# A nanobody against the strands and loops of LppJ

The site on lipoprotein LppJ from *Mycobacterium asiaticum* posed a problem of mixed chemistry. Its strands placed hydrophobic side chains beside histidine and arginine, while its loops held glycines and aspartates. A binder had to cover nonpolar surface without stranding polar groups. The structures and binding outcomes below were all predictions, with no experimental affinity data behind them.

Target sequence: MGAIFVSVDRLHATPADALSRADNVSDEQSRAQAVGAAGRVVDVAGLRPTTAGYLLMSCGGHEDPPYQGAIHLTFALPTEQRADTYFQTVAAALRSDGWIEGLPPGGHAYGSTLSKDGVTVILYRHDDNPGLGVLRLYGECRNTNDHRNDATGWVDVTSQVGLGR

Starting nanobody: QVQLQESGGGLVQAGGSLRLSCAASGTTVSLNSTGWYRQAPGKEREFVATILFLGSTYYADSVKGRFTISRDNAKNTVYLQMNSLKPEDTAVYYCAVKDWLRPDGRYWGQGTQVTVSS

The predicted pose of the binder on its target:
Amino acid sequence: MGAIFVSVDRLHATPADALSRADNVSDEQSRAQAVGAAGRVVDVAGLRPTTAGYLLMSCGGHEDPPYQGAIHLTFALPTEQRADTYFQTVAAALRSDGWIEGLPPGGHAYGSTLSKDGVTVILYRHDDNPGLGVLRLYGECRNTNDHRNDATGWVDVTSQVGLGR
Amino acid sequence: QVQLQESGGGLVQAGGSLRLSCAASGTTVSLNSTGWYRQAPGKEREFVATILFLGSTYYADSVKGRFTISRDNAKNTVYLQMNSLKPEDTAVYYCAVKDWLRPDGRYWGQGTQVTVSS
């Protein structure tokens, strides 16, 4: 048996090819994934949300399909705890819930990036309001419904992600 | 590419009012957070006001009750209404946007001079 050269690449379809035909989700499934994951993060990390918006966002940034659900959430930081320690505690709580930490985001204080089940969250201290944290959440890029001609904007989902919801 | 153009600055007497405008292109103000910042000669830039994508607003303590940030989504423009101006409000005023599509990015305008005389 000789060395297997370039033929290994030619024997496999790429994962994107295999998945693209099977992976479409509805607008409601995209929203349910994003809002549900944000609520779970709020619960696990004990966040105190102040605002949360939902947007069905183009994955490529050009308004074209495919789309992913997205959450932008602000939360209050505790006044009795150092912010750096608090963000470490938040990240640790998420890791304990099975989130995998990646490279931190550039340009933000105390930032973390974590992923679970195709959902990505980015957490950091608000650049201009030191009493707030920011959570950005991106769902799976699986929604192929065409929204190029739709008027879109952030939908207020604060009540759907808060404690006691 | 993102471009921000401030306007509306000028010379005004203490107690007067000005309205600054920040016209944006290459980004959508209703999908992003936009803020105003200022820098007086010899001082560090300081935060003035921000409007978040859902319309919530935050202000520096030094301007609360005197300044109001707002936006016009149809014109893709953010405003800073400045009332009861004081000499210490003299500075170059900048707008900046945090573009959601580029989570690590913030874009700045060129600035507009506000001078409050007494």

Numbering runs sequentially along each chain rather than by an antibody scheme. Replacements always refer to the binder, and the starting design served as the initial running best.

## CDR1 and CDR2 beside the strands

In round 1, the CDR1 variant S30G was set against the running best, and its predicted binding was about the same. Serine and glycine both only grazed the target's W154, so the hydroxyl apparently contributed little. The starting design stayed.

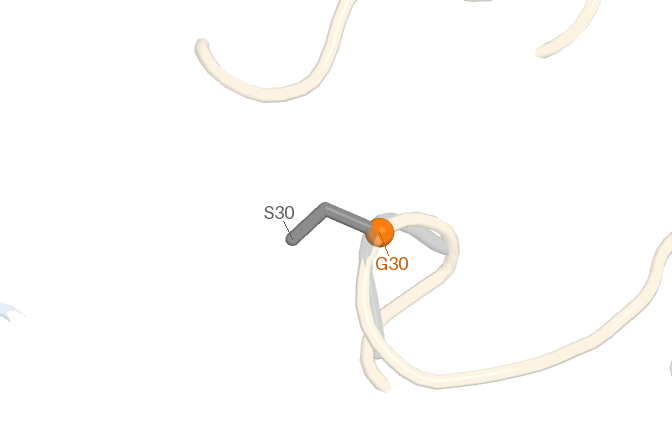
S30G, with no target residue close enough to draw; close-ups show the old side chain in gray, the new in orange and target residues in blue. Each close-up shows one of several predicted models, with close polar atoms joined by dashes; the discussion ignores those that don't recur across predictions.

Following L52T in CDR2, the round 2 binder was predicted to bind less tightly and was dropped. Leucine had only brushed the target's T74 and H126, yet with threonine no reliable pose emerged. Such light contacts did not explain the loss, though leucine may have supported the loop's shape.

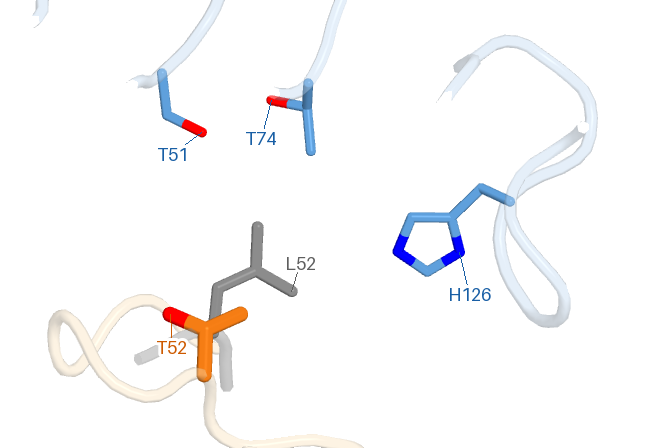
L52T, with the target's T51, T74 and H126.

Under Y58N, the CDR2 replacement of round 3, the modelled interaction was disfavoured. Tyrosine had rested against the target's L132, whereas the asparagine variant could not be placed with confidence. A short amide was probably a poor substitute for a ring against leucine, and Y58 was kept.

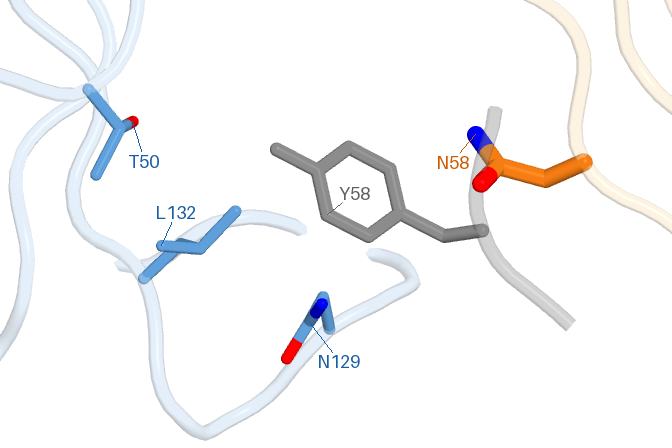
Y58N, with the target's T50, N129 and L132.

Round 4 set F53P, in CDR2, against the running best, and its computed binding was far superior. Phenylalanine had lain against the target's G53, H72 and W154, and proline retained H72 and W154. The binder's L101 also lost contact with the target's M57. Fewer contacts could not explain the gain, but a compact ring that restrains the backbone may have suited the loop better. F53P was carried forward.

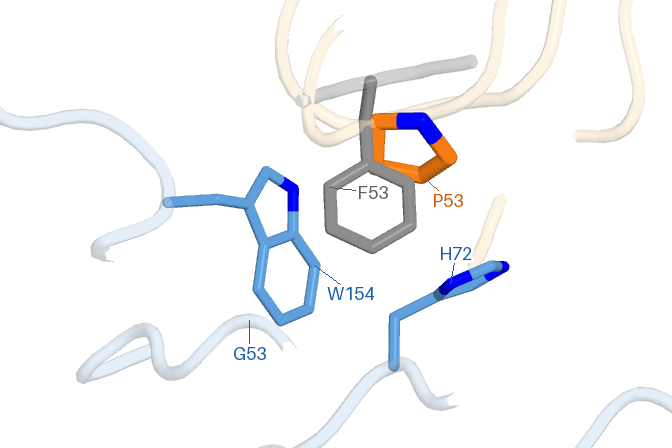
F53P, with the target's G53, H72 and W154.

## CDR3 against the target's loops

Following D104T and R106M in CDR3, the round 5 binder was expected to bind far less tightly. Threonine settled against the target's P105 and G106, where aspartate had skimmed G106 and G107. However, the binder's R106 had formed salt bridges with the target's D127 and D128, and neutral methionine found no steady partner. Lost charge pairing was a plausible cause, although neither replacement was tested alone. Both were discarded.

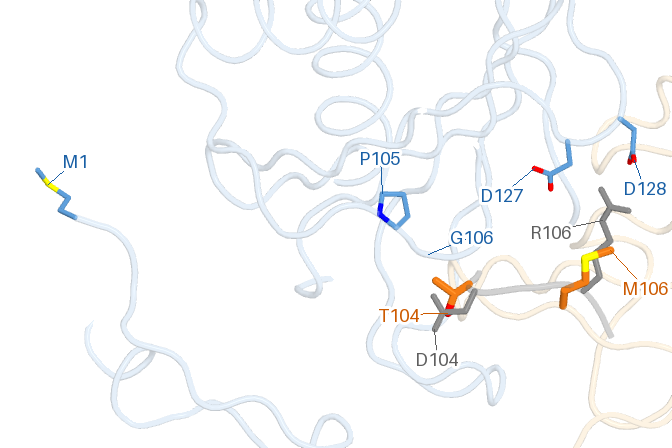
D104T and R106M, with the target's M1, P105, G106, D127 and D128.

Under P103V, in CDR3, the predicted interaction in round 6 was disfavoured. Proline's backbone had hydrogen-bonded to the target's H108, while valine merely brushed the target's D9, R10 and L11. The binder's L101 regained the target's M57, but its W100 lost the target's A70. Proline, which was retained, probably held the backbone in position for that hydrogen bond.

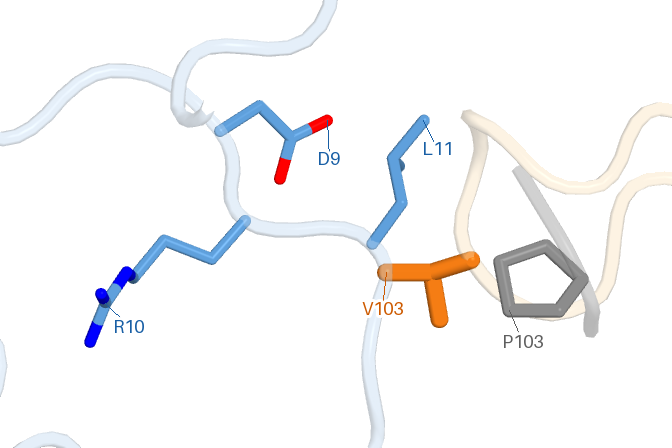
P103V, with the old binder laid onto the new pose and the target's D9, R10 and L11 drawn.

## CDR2 and its neighbours

Round 7 compared S33N in CDR1 plus L54R in CDR2 with the running best, and predicted binding was far inferior. Serine had lightly touched the target's H72, and leucine had covered the target's A52, G53, W154 and D156. The variant had no dependable pose and was dropped. Arginine may have suited that largely nonpolar patch poorly despite the aspartate, but asparagine could also have been responsible.

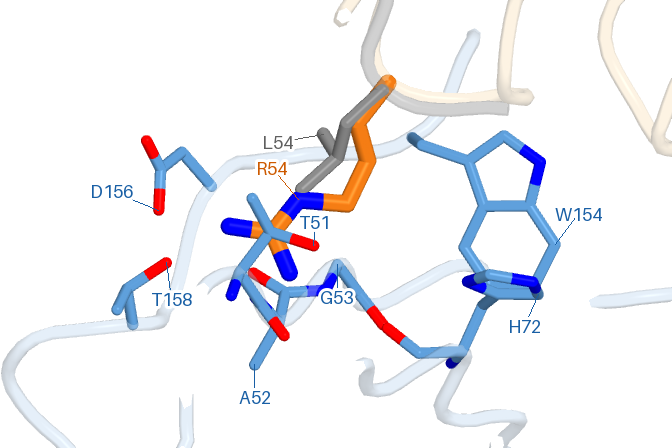
L54R, with the variant laid onto the earlier design's pose and the target's T51, A52, G53, H72, W154, D156 and T158 drawn.

Following P53L in CDR2 and R106Y in CDR3, the round 8 binder was predicted to bind far less tightly. The pair removed both the proline beside the target's H72 and W154 and the arginine paired with the target's D127 and D128. No convincing pose remained. Either loss might have mattered, and neither replacement was kept.

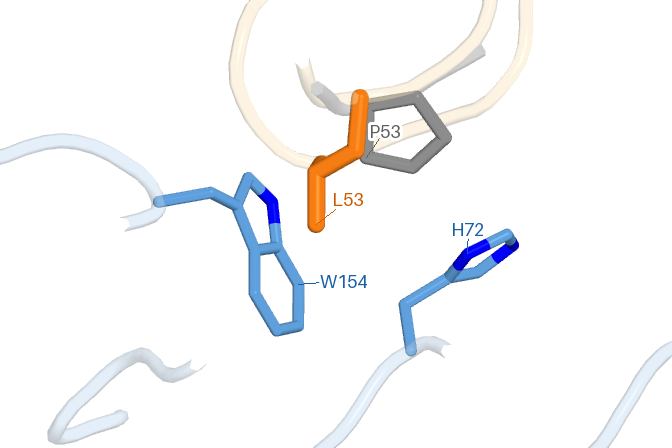
P53L, with the variant laid onto the earlier design's pose and the target's H72 and W154 drawn.

Under T50I in CDR2, round 9's modelled interaction was strongly disfavoured. Threonine had only just reached the target's H126, and isoleucine pressed against it. The added contact did not account for the result, although extra bulk or the missing hydroxyl may have been costly in these polar surroundings. T50 stayed.

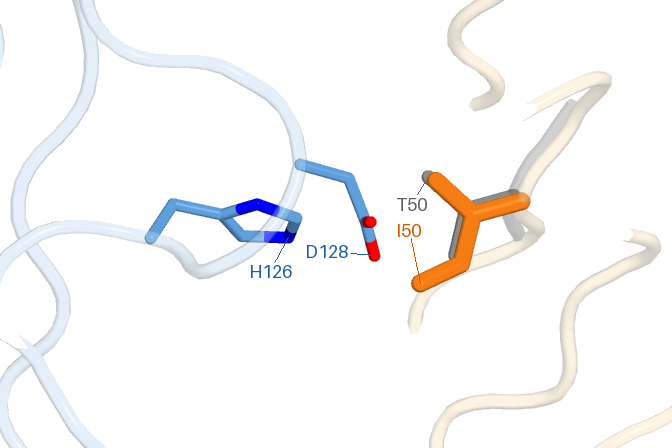
T50I, with the target's H126 and D128.

In round 10, S30T in CDR1 with D99E in CDR3 was set against the running best, and computed binding was far inferior. Threonine, like serine, grazed the target's W154. Glutamate made a backbone hydrogen bond to the target's R136, which aspartate had only brushed, and the binder's L101 reached the target's M57. But the pose shifted, so that the binder's P53 lost the target's H72 and its L54 lost the target's A52 and G53. Those CDR2 losses probably outweighed the gains, and the pair was discarded.

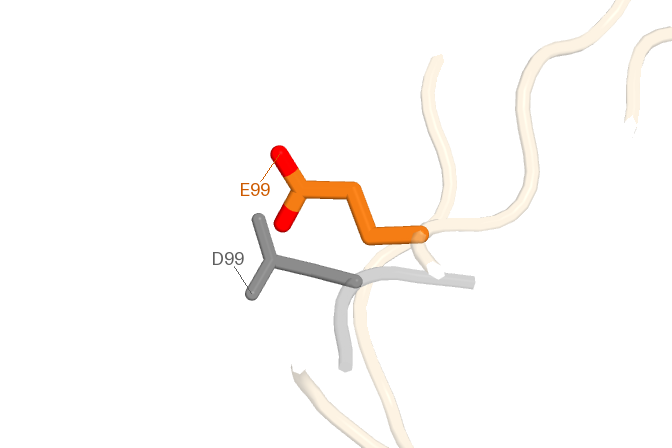
D99E, with no target residue close enough to draw.

## CDR3 and CDR2 across the strands and their rim

Following D104F in CDR3, the round 11 binder was expected to bind less tightly. Aspartate had skimmed the target's G106 and G107, and phenylalanine only skimmed G106. The binder's K98 gained a hydrogen bond and close contact with the target's H108, but the large ring apparently found little to bury itself against. D104 was retained.

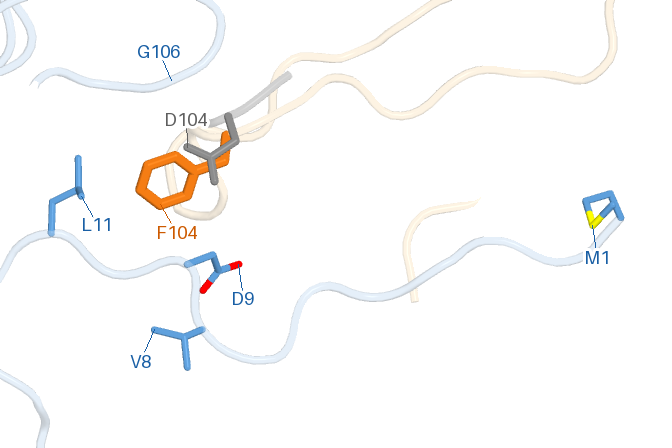
D104F, with the target's M1, V8, D9, L11 and G106.

Under S30G in CDR1 with K98R in CDR3, round 12's predicted interaction was favoured. Binder position 30 still grazed the target's W154. Arginine kept lysine's salt bridge to the target's D127 and also leaned against the target's H108, while the binder's D104 gained a hydrogen bond to the target's G106 backbone. Since S30G alone had made little difference earlier, K98R was the likelier contributor, perhaps by reseating this stretch of CDR3. Both were carried forward.

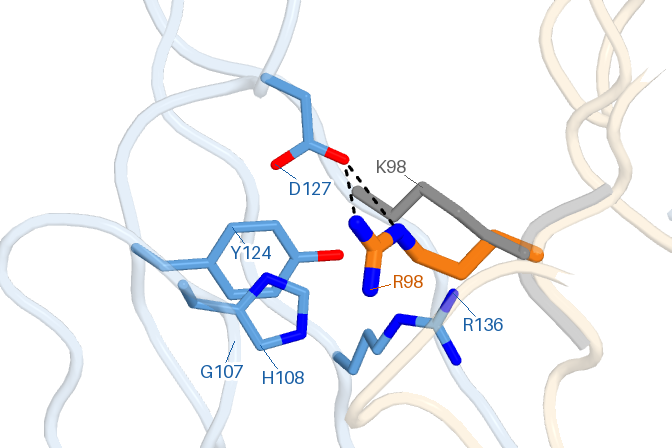
K98R, with the target's G107, H108, Y124, D127 and R136.

Round 13 set W100F, in CDR3, against the running best, and its modelled binding was superior. Tryptophan had nestled among the target's M57, A70, H72, R136, Y138 and W154. Phenylalanine kept these and added I71, preserving the backbone hydrogen bond to Y138 while losing the one to R136. The binder's L101 exchanged the target's G61 for M57. The smaller, wholly nonpolar ring seemed to fit this pocket better, and F100 was adopted.

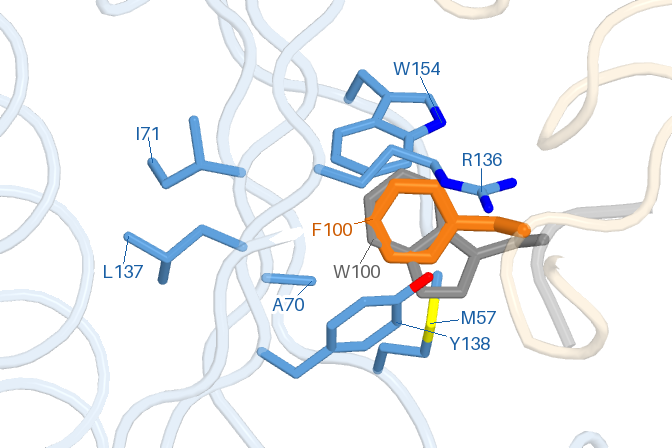
W100F, with the target's M57, A70, I71, R136, L137, Y138 and W154.

Following P53G in CDR2, the round 14 binder was predicted to bind less tightly. Glycine gave up proline's contact with the target's H72 and scarcely reached W154. The binder's L54 gained the target's V155, and its F100 gained a backbone hydrogen bond to the target's R136, without making up the difference. Small size alone was therefore insufficient. Proline probably supplied both contact surface and rigidity, and it stayed.

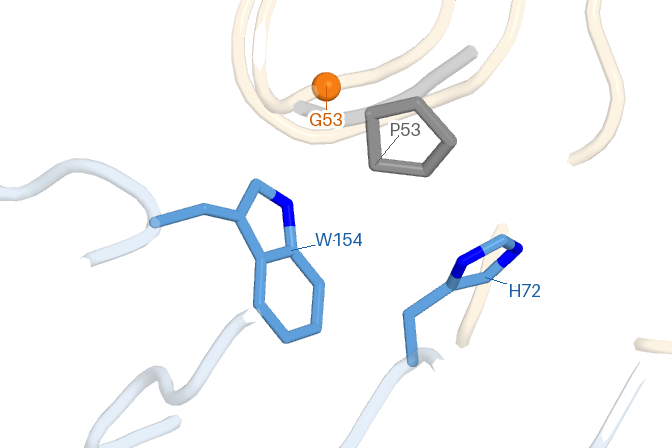
P53G, with the target's H72 and W154.

Under R98S and G105K, both in CDR3, round 15's computed interaction was favoured. Serine only brushed the target's R136, surrendering arginine's salt bridge to the target's D127 and its hydrogen bond and packing with H108. Neither glycine nor lysine at binder position 105 had a steady target partner. The binder's F100 gained a backbone hydrogen bond to the target's R136, but the contacts did not clearly explain the improvement or say which replacement caused it. Both were carried forward, so the salt bridge from position 98 was dispensable in this combination.

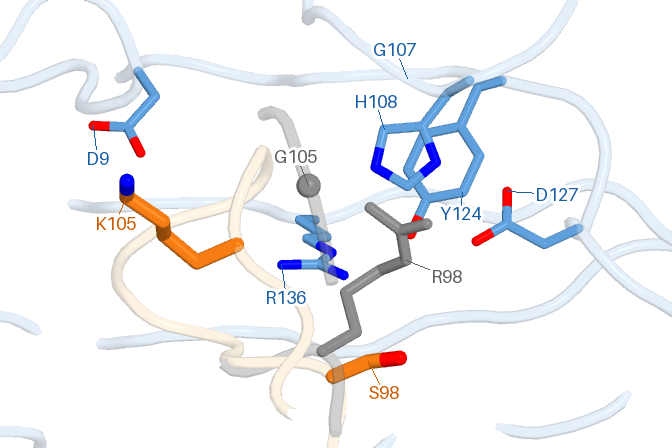
R98S and G105K, with the target's D9, G107, H108, Y124, D127 and R136.

In round 16, F100W with D104F in CDR3 was compared with the running best, and predicted binding was far inferior. Tryptophan touched the same pocket residues but lost the backbone hydrogen bond to the target's R136. Phenylalanine at binder position 104 met the target's P105 and I122, giving up aspartate's hydrogen bond and contact with the target's G106. The binder's R106 also pressed closer to the target's D127. Both new residues had fared worse in earlier single comparisons, so both probably contributed, and neither was kept.

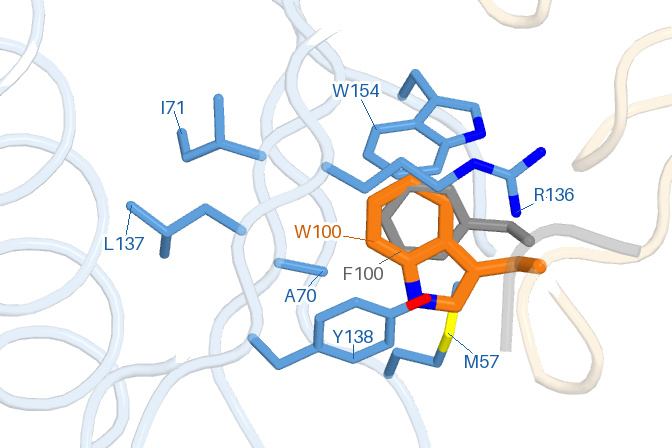
F100W, with the target's M57, A70, I71, R136, L137, Y138 and W154.

Following F100Y and K105H in CDR3, the round 17 binder was expected to bind less tightly. Tyrosine retained phenylalanine's contacts and added hydrogen bonds to the backbone of the target's I71 and L137. Histidine, like lysine, had no steady partner. Burying a hydroxyl may have cost more in lost hydration than those bonds repaid, although an effect of K105H could not be excluded. The pair was dropped.

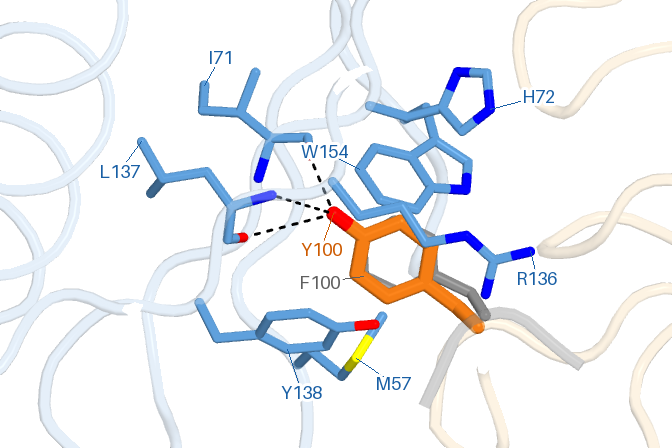
F100Y, with the target's M57, I71, H72, R136, L137, Y138 and W154.

Under P53F in CDR2 with D104F in CDR3, round 18's modelled interaction was strongly disfavoured. The pair removed proline's fit against the target's H72 and W154 and aspartate's hold on the target's G106, and no trustworthy pose emerged. This agreed with the earlier single comparisons at both positions, and the running best stood.

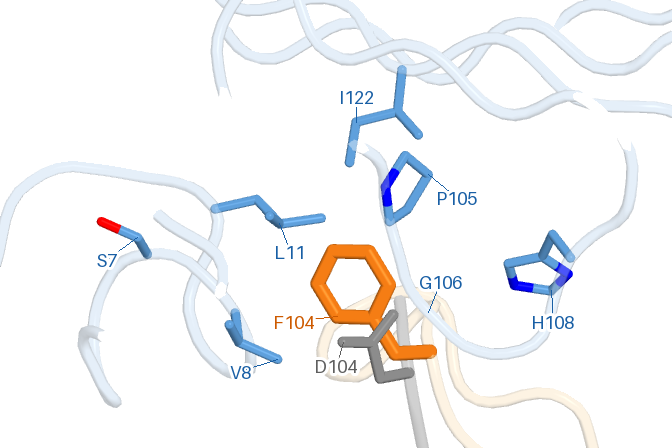
D104F, with the target's S7, V8, L11, P105, G106, H108 and I122.

## The whole interface

The best design overall came from round 15 and carried S30G, F53P, K98S, W100F and G105K relative to the start. Its predicted binding was far better than the starting design's, and its interface was modelled with confidence.

Final nanobody: QVQLQESGGGLVQAGGSLRLSCAASGTTVGLNSTGWYRQAPGKEREFVATILPLGSTYYADSVKGRFTISRDNAKNTVYLQMNSLKPEDTAVYYCAVSDFLRPDKRYWGQGTQVTVSS

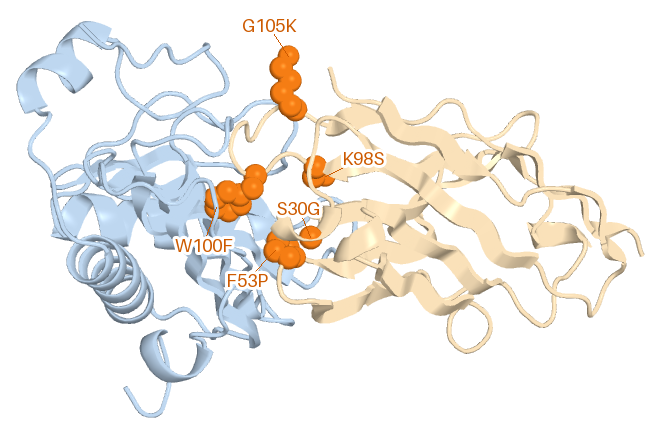
The final complex, with the target in pale blue, the binder in pale orange and the side chains that differ from the start as orange spheres.

On the strands, the predictions favoured phenylalanine at binder position 100, in the pocket lined by the target's M57, A70, I71, H72, R136, Y138 and W154. In CDR2 they favoured a compact, rigid P53 against the target's H72 and W154, and the retention of nonpolar L54, aromatic Y58, and the lightly contacting T50 and L52.

At the rim, they favoured keeping the binder's P103 for its backbone bond to the target's H108, D104 for its bond to the target's G106, and a positive R106 opposite the target's D127, though R106 was only ever replaced in pairs. The binder's L31 bonded through its backbone to the target's W154, and framework Y37 and F47 met the target's D128, but these went untested.

The predictions argued against phenylalanine at binder positions 53 and 104, glycine at 53, isoleucine at 50, and tryptophan or possibly tyrosine at 100. Added contacts often accompanied weaker predicted binding, so side chains that fitted the site and preserved the pose appeared to matter more than those that simply touched more of it.